User: The target is a DUF2513 domain-containing protein.

Target sequence: MKRDLELIRDLLFAIEASPEVDMVASLREKGYSEEQVGFHSYLLGDAEYARVIDVTTMGHVLPQALAINLTWKGYEFLDSARESNRWKKAKGALSKVGNTSFDVIVALLKEYAKQELGL

Starting binder sequence: NNPAEAAQDRKDEKRLKKSLKKAEKLFREVEEENTEETQEKYLGQAKKFVNLAYKVKNAKLRSKWLRKFIRVARKYHAVVEQ

In silico complex, binder last:
Amino acid sequence: MKRDLELIRDLLFAIEASPEVDMVASLREKGYSEEQVGFHSYLLGDAEYARVIDVTTMGHVLPQALAINLTWKGYEFLDSARESNRWKKAKGALSKVGNTSFDVIVALLKEYAKQELGL
Amino acid sequence: NNPAEAAQDRKDEKRLKKSLKKAEKLFREVEEENTEETQEKYLGQAKKFVNLAYKVKNAKLRSKWLRKFIRVARKYHAVVEQ
Repeated sequence: MKRDLELIRDLLFAIEASPEVDMVASLREKGYSEEQVGFHSYLLGDAEYARVIDVTTMGHVLPQALAINLTWKGYEFLDSARESNRWKKAKGALSKVGNTSFDVIVALLKEYAKQELGL
Repeated sequence: NNPAEAAQDRKDEKRLKKSLKKAEKLFREVEEENTEETQEKYLGQAKKFVNLAYKVKNAKLRSKWLRKFIRVARKYHAVVEQ
């Protein structure tokens, strides 16, 4: 399963709104599968952007998690990704490079934020 | 309003409630004695609860009990991060 950058961004917002907003149901309404949500939650947990419960079973092809809350790193990622123009610019740049880490995505977003303030 | 669906929902809710009570009991054991053993027991039950909830067909019932679980899981993380 390829990493979906829009799902990562939507997932960060959904975790912030949880549990008052049903995170899984809200992401399902956006067209994401439970398998996509579970795998991307696992990736955020593995990179320490979220606290998660590992829910992977023998029937799963990919690791699965349920996100519980954002870490401090997770809040920084969410804040960096919140501005739509900056996010669109980062996605455009990242589409040219292929696969990359969350840390690189965050660094790129922070660089764009510095440039905007330096003006 | 299907009687068979209502009967299934009652069975699912009873199973979810029992499973969550087990997780809450194991969380209290983590609060009393925060060790790798008590943490692993809680996490094992938490995994069972979530996978049970994902098998529940009624989406409203699933959402209700997942929200209840997330509140317990947040308390767990607050304790173990101390």

Model: All structures and binding effects here are computed predictions, not measurements.

User: My colleague thinks the first trial, Y54R in the binder's helix 2, weakens binding. Is that true?

Model: Yes, predicted binding is far weaker. Y54 grazes target V24, V55 and L66, while arginine brushes target E34, V55, H60 and Q64. A charged side chain probably suits this partly hydrophobic patch poorly. The starting design remains the parent sequence.

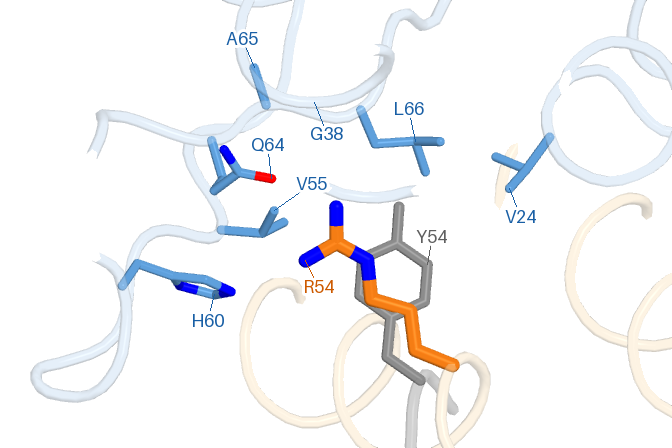
Y54R near target V24, V55, H60, Q64 and L66, with the old side chain gray, the new one orange and target residues blue. These views use one predicted model apiece and draw its polar contacts as dashes; only those that persist from model to model count as bonds in the text.

User: If we make W65F in helix 3, do we lose affinity?

Model: No, we gain predicted affinity. Neither ring touches the target steadily, but elsewhere binder K47 gains a salt bridge to target D54, and binder Y54 and A73 settle against target V24 and I53, respectively. The smaller ring may act indirectly, by adjusting how the helices sit. W65F joins the parent sequence.

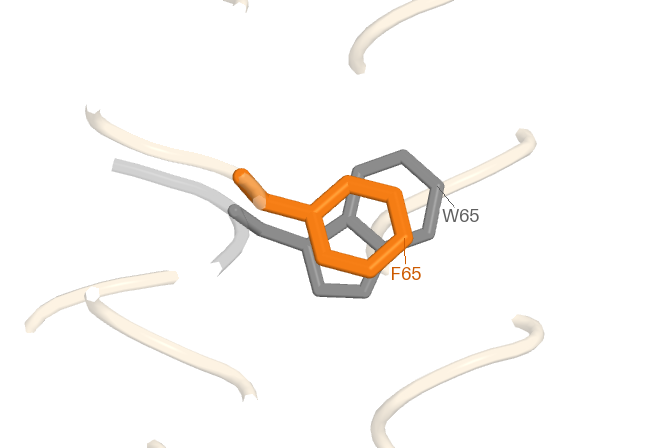
W65F, with no target residue close enough to show.

User: Might Y54R be expected to bind more poorly on this new background?

Model: Yes, much poorer binding is expected. Y54 now rests against target V24 and E34. Arginine forms a salt bridge with E34 but leaves V24, and binder K47 loses its bridge to target D54. The new charge pair apparently cannot replace the hydrophobic contact.

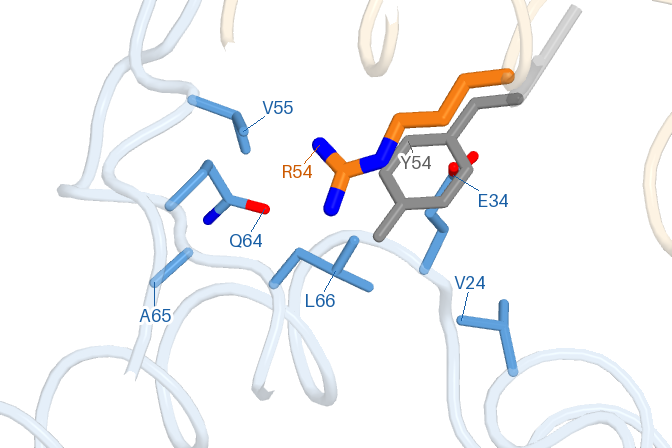
Y54R near target V24, E34 and V55.

User: Say whether Y54P raises binding.

Model: It doesn't; it lowers predicted binding sharply. The variant cannot be placed reliably on the target. Proline removes the ring that meets target V24 and E34, and probably disrupts helix 2 because it cannot donate a backbone hydrogen bond.

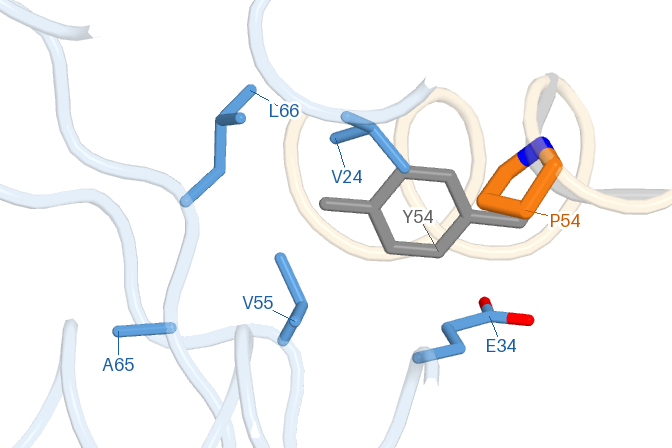
Y54P laid onto the parent's pose, near target V24 and E34.

User: Is my colleague correct that N2S weakens binding?

Model: No, predicted binding is comparable. Position 2 lies in the binder's N-terminal loop, where neither asparagine nor serine makes lasting contact with the target. The parent sequence keeps N2.

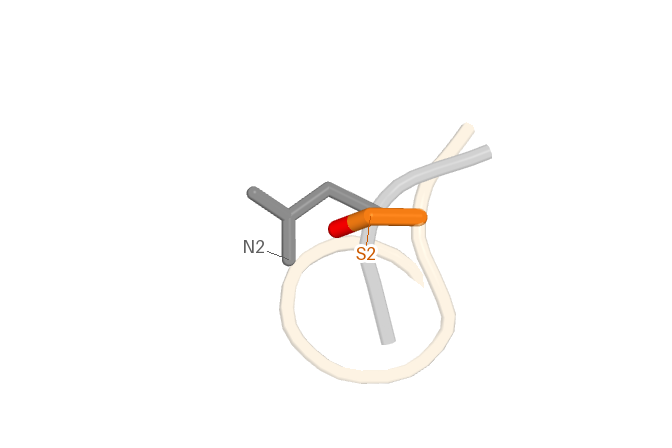
N2S, with no target residue nearby.

User: Do we lose affinity with A73K in helix 3?

Model: Yes, predicted affinity falls steeply. A73 tucks its methyl group against target I53 and I68, whereas the lysine variant has no dependable bound arrangement. A long, charged side chain probably cannot fit against these hydrophobic residues.

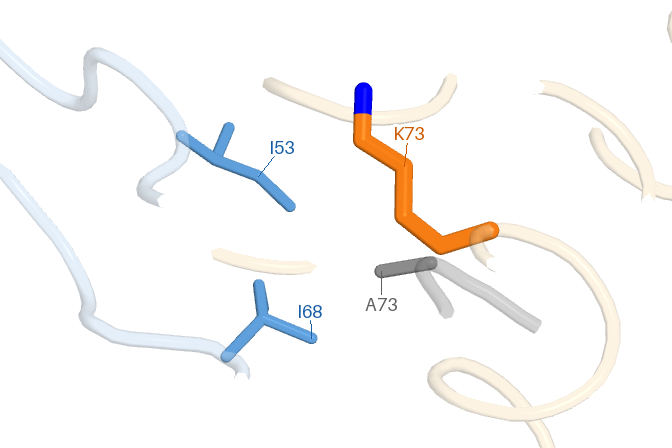
A73K beside target I53 and I68.

User: Might I70L, also in helix 3, bind more poorly?

Model: Yes, far poorer binding is expected. I70 contacts target P19 and I68. Leucine keeps both and adds target L66, while binder A73 loses target I53. Isoleucine's branching may fit better, but the contacts do not explain so large a drop.

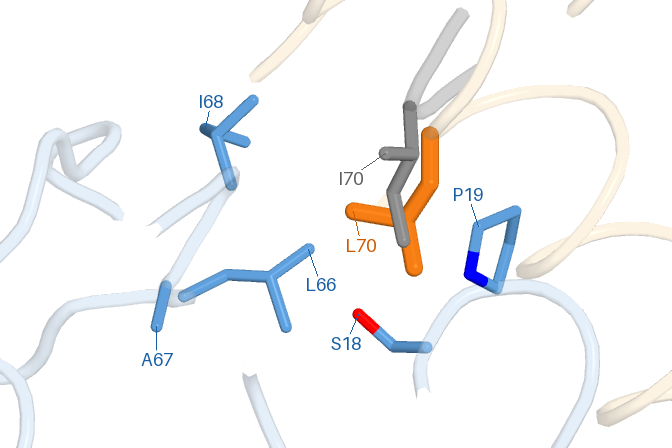
I70L among target P19, L66 and I68.

User: Say whether R67F in helix 3 improves binding.

Model: It doesn't; computed binding is much weaker. R67 lies against P19 in a target loop, and no reliable pose emerges with phenylalanine. A flexible, positive side chain may suit this loop, which includes the acidic E20 and D22, better than a rigid ring.

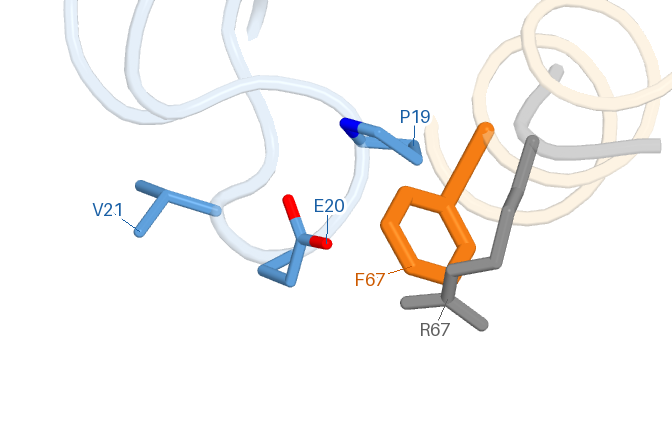
R67F near target P19, E20 and V21.

User: My colleague expects N51V in helix 2 to bind less well than the parent sequence. Do you agree?

Model: Yes, it is predicted to bind less well. N51 hydrogen-bonds to the backbone of target V55. Valine's side chain cannot, and touches target T57 instead, while binder K47 loses target D54. The missing hydrogen bond is a plausible cause.

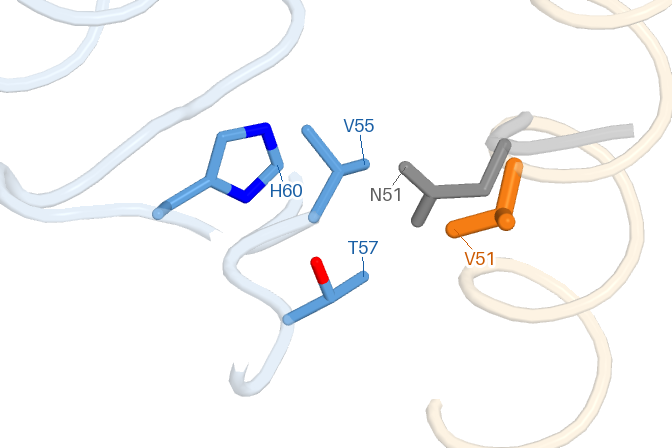
N51V near target V55, T57 and H60.

User: If we make E81D in helix 3, does affinity drop?

Model: Yes, modelled affinity falls. E81 both lies against target R51 and forms a salt bridge with it. Aspartate, one methylene shorter, keeps only the bridge, and binder H77 loses a hydrogen bond to the backbone of target V52. Reach seems to matter even when charge is preserved.

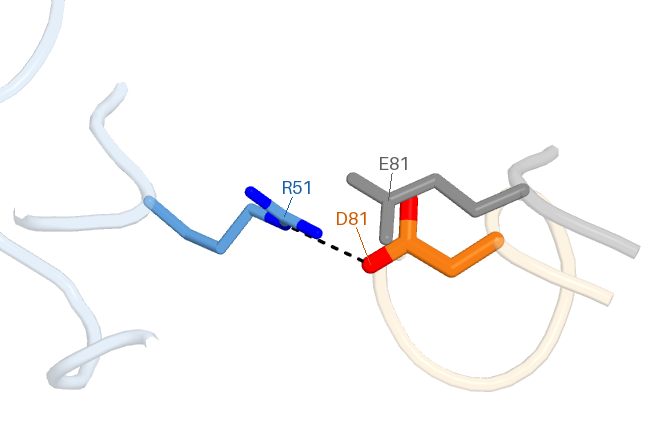
E81D beside target R51.

User: Would you expect A73P to bind more poorly?

Model: Yes, much poorer binding is expected. Alanine's fit against target I53 and I68 gives way to an uncertain pose. Proline probably distorts helix 3 where it meets the target.

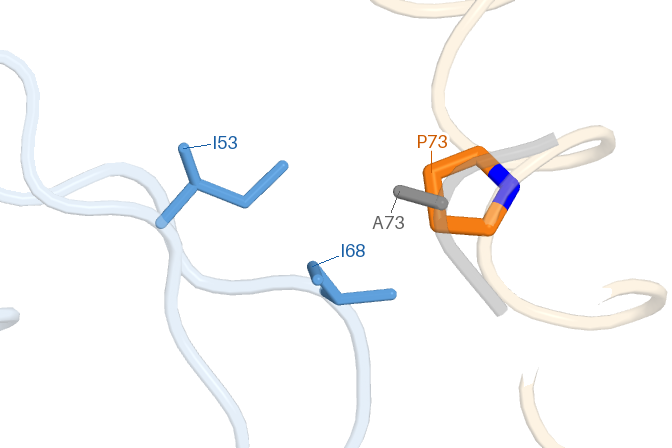
A73P beside target I53 and I68.

User: Say whether L43R in helix 2 raises binding.

Model: It doesn't; it lowers predicted binding. L43 only skims target I53, and arginine finds no steady partner. Binder A73 also loses target I53, and binder H77 its bond to target V52, so the cost may come from a shift in the neighboring interface.

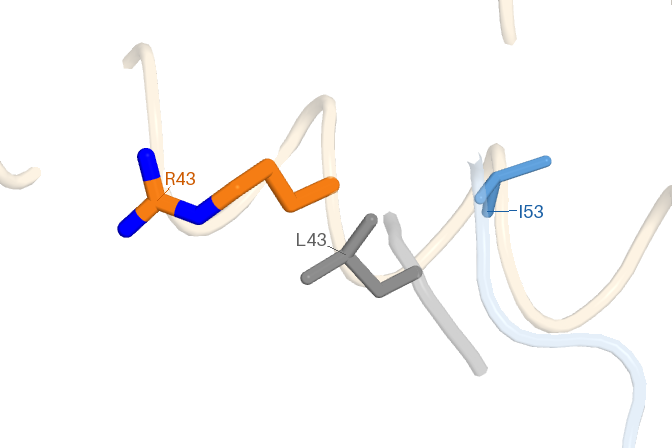
L43R near target I53.

User: Is it true, as my colleague suspects, that K47I in helix 2 weakens binding?

Model: Yes, the predicted loss is large. K47 runs along target D54, V55 and T56, pairing with D54's charge and hydrogen-bonding to T56's backbone. Isoleucine's side chain can make neither polar interaction, which may be why this variant has no trustworthy pose.

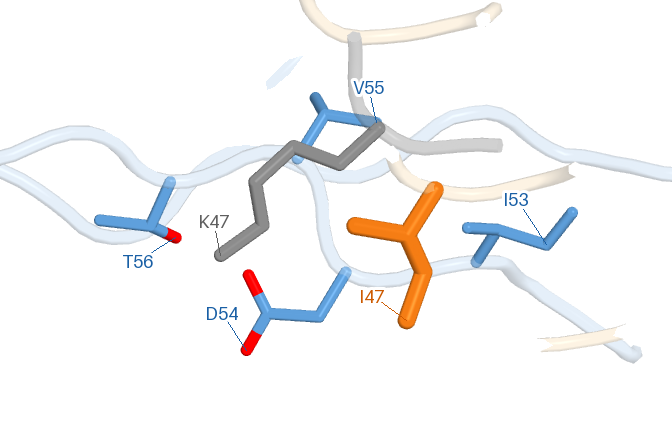
K47I near target I53, D54, V55 and T56.

User: If we make K47Q instead, do we lose affinity?

Model: No, predicted affinity is kept. Glutamine trades lysine's contacts for one with target I53 and a hydrogen bond to the backbone of target D54. Elsewhere, binder R62 gains a salt bridge to target E34, while binder N51 loses its bond to target V55. Hydrogen bonding may therefore matter more than charge at position 47. The parent sequence still carries only W65F.

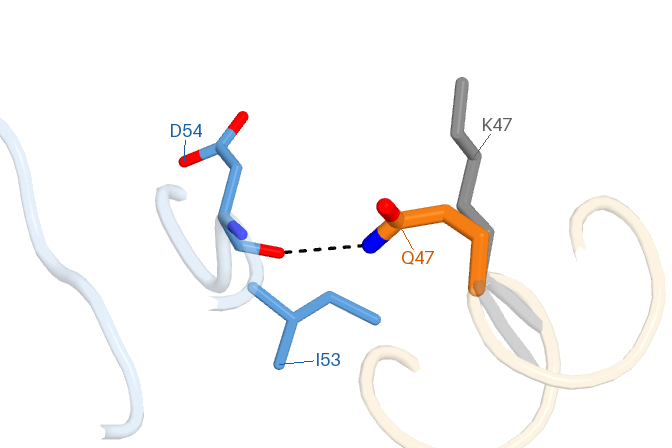
K47Q near target I53 and D54, with the old binder laid onto the new pose.

User: Might Y54L be expected to bind more poorly?

Model: No, it is expected to bind better. Leucine keeps tyrosine's contact with target V24, leaves target E34 and gains a backbone hydrogen bond with target R28. Binder R62 also reaches V24, although binder K47 loses target D54 and binder A73 loses target I53. Given the arginine and proline results, this position seems to prefer a hydrophobic residue that supports a helix. Y54L joins the parent sequence.

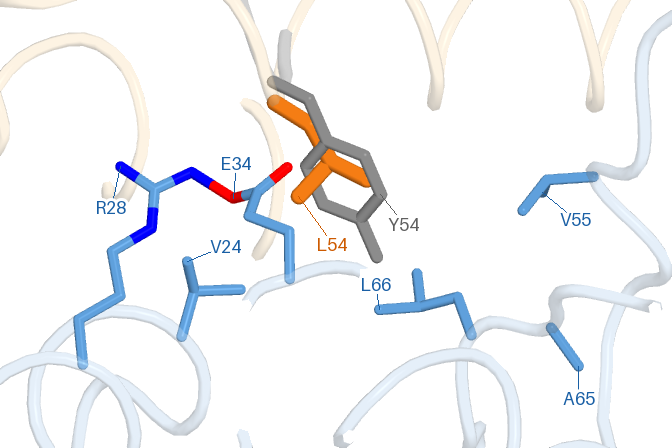
Y54L near target V24, R28 and E34.

User: Say whether H77F in helix 3 raises binding.

Model: It does, according to the prediction. H77 contacts target R51 and I68. Phenylalanine keeps both and extends to target V52 and I53, while binder R67 gains a hydrogen bond to the backbone of target P19. The larger, nonpolar ring probably covers these strands better. H77F is carried forward.

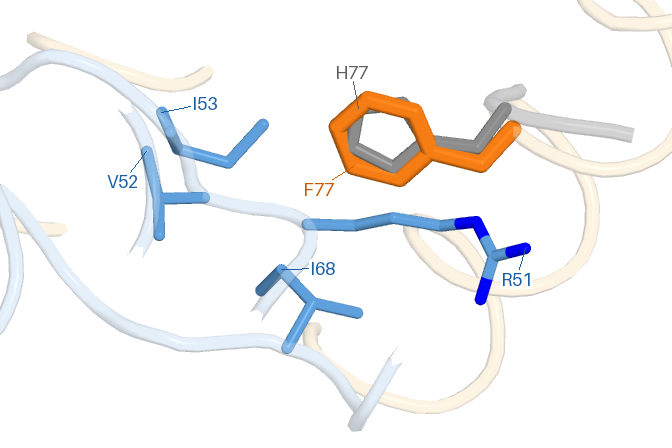
H77F against target R51, V52, I53 and I68.

User: Which design is best overall?

Model: W65F/Y54L/H77F, which has a confidently modelled interface and is predicted to bind far better than the start.

Final sequence: NNPAEAAQDRKDEKRLKKSLKKAEKLFREVEEENTEETQEKYLGQAKKFVNLALKVKNAKLRSKFLRKFIRVARKYFAVVEQ

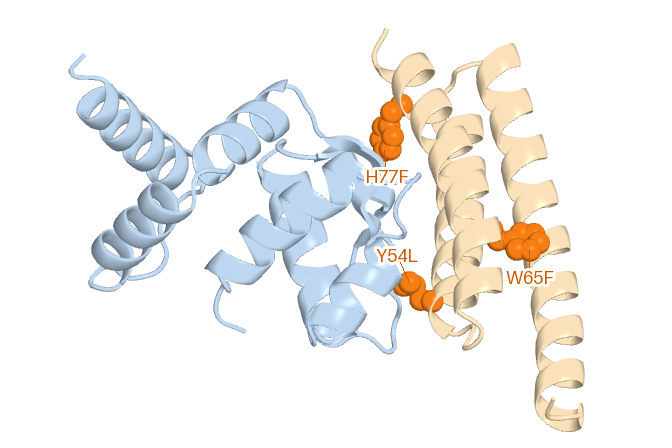
The final complex, with the target pale blue, the binder pale orange and the W65F/Y54L/H77F side chains as orange spheres.

User: What does this target want from a binder?

Model: The predictions favor hydrophobic cover of target I53, L66 and I68, supplied by binder V50, F69, I70, A73 and F77. Shape matters: isoleucine over leucine at 70, a small alanine at 73 and a nonpolar ring at 77. They also favor leucine at binder position 54, against target V24, and phenylalanine at 65, outside the direct contacts.

Around that core, they favor polar binder residues: lysine or glutamine at 47 and asparagine at 51 to bond with the target backbone, arginine at 67 beside target P19, and glutamate at 81 to reach target R51.

The substitutions they warn against put proline in the contact helices, positive charge at binder positions 43, 54 or 73, or hydrophobic side chains at 47, 51 or 67.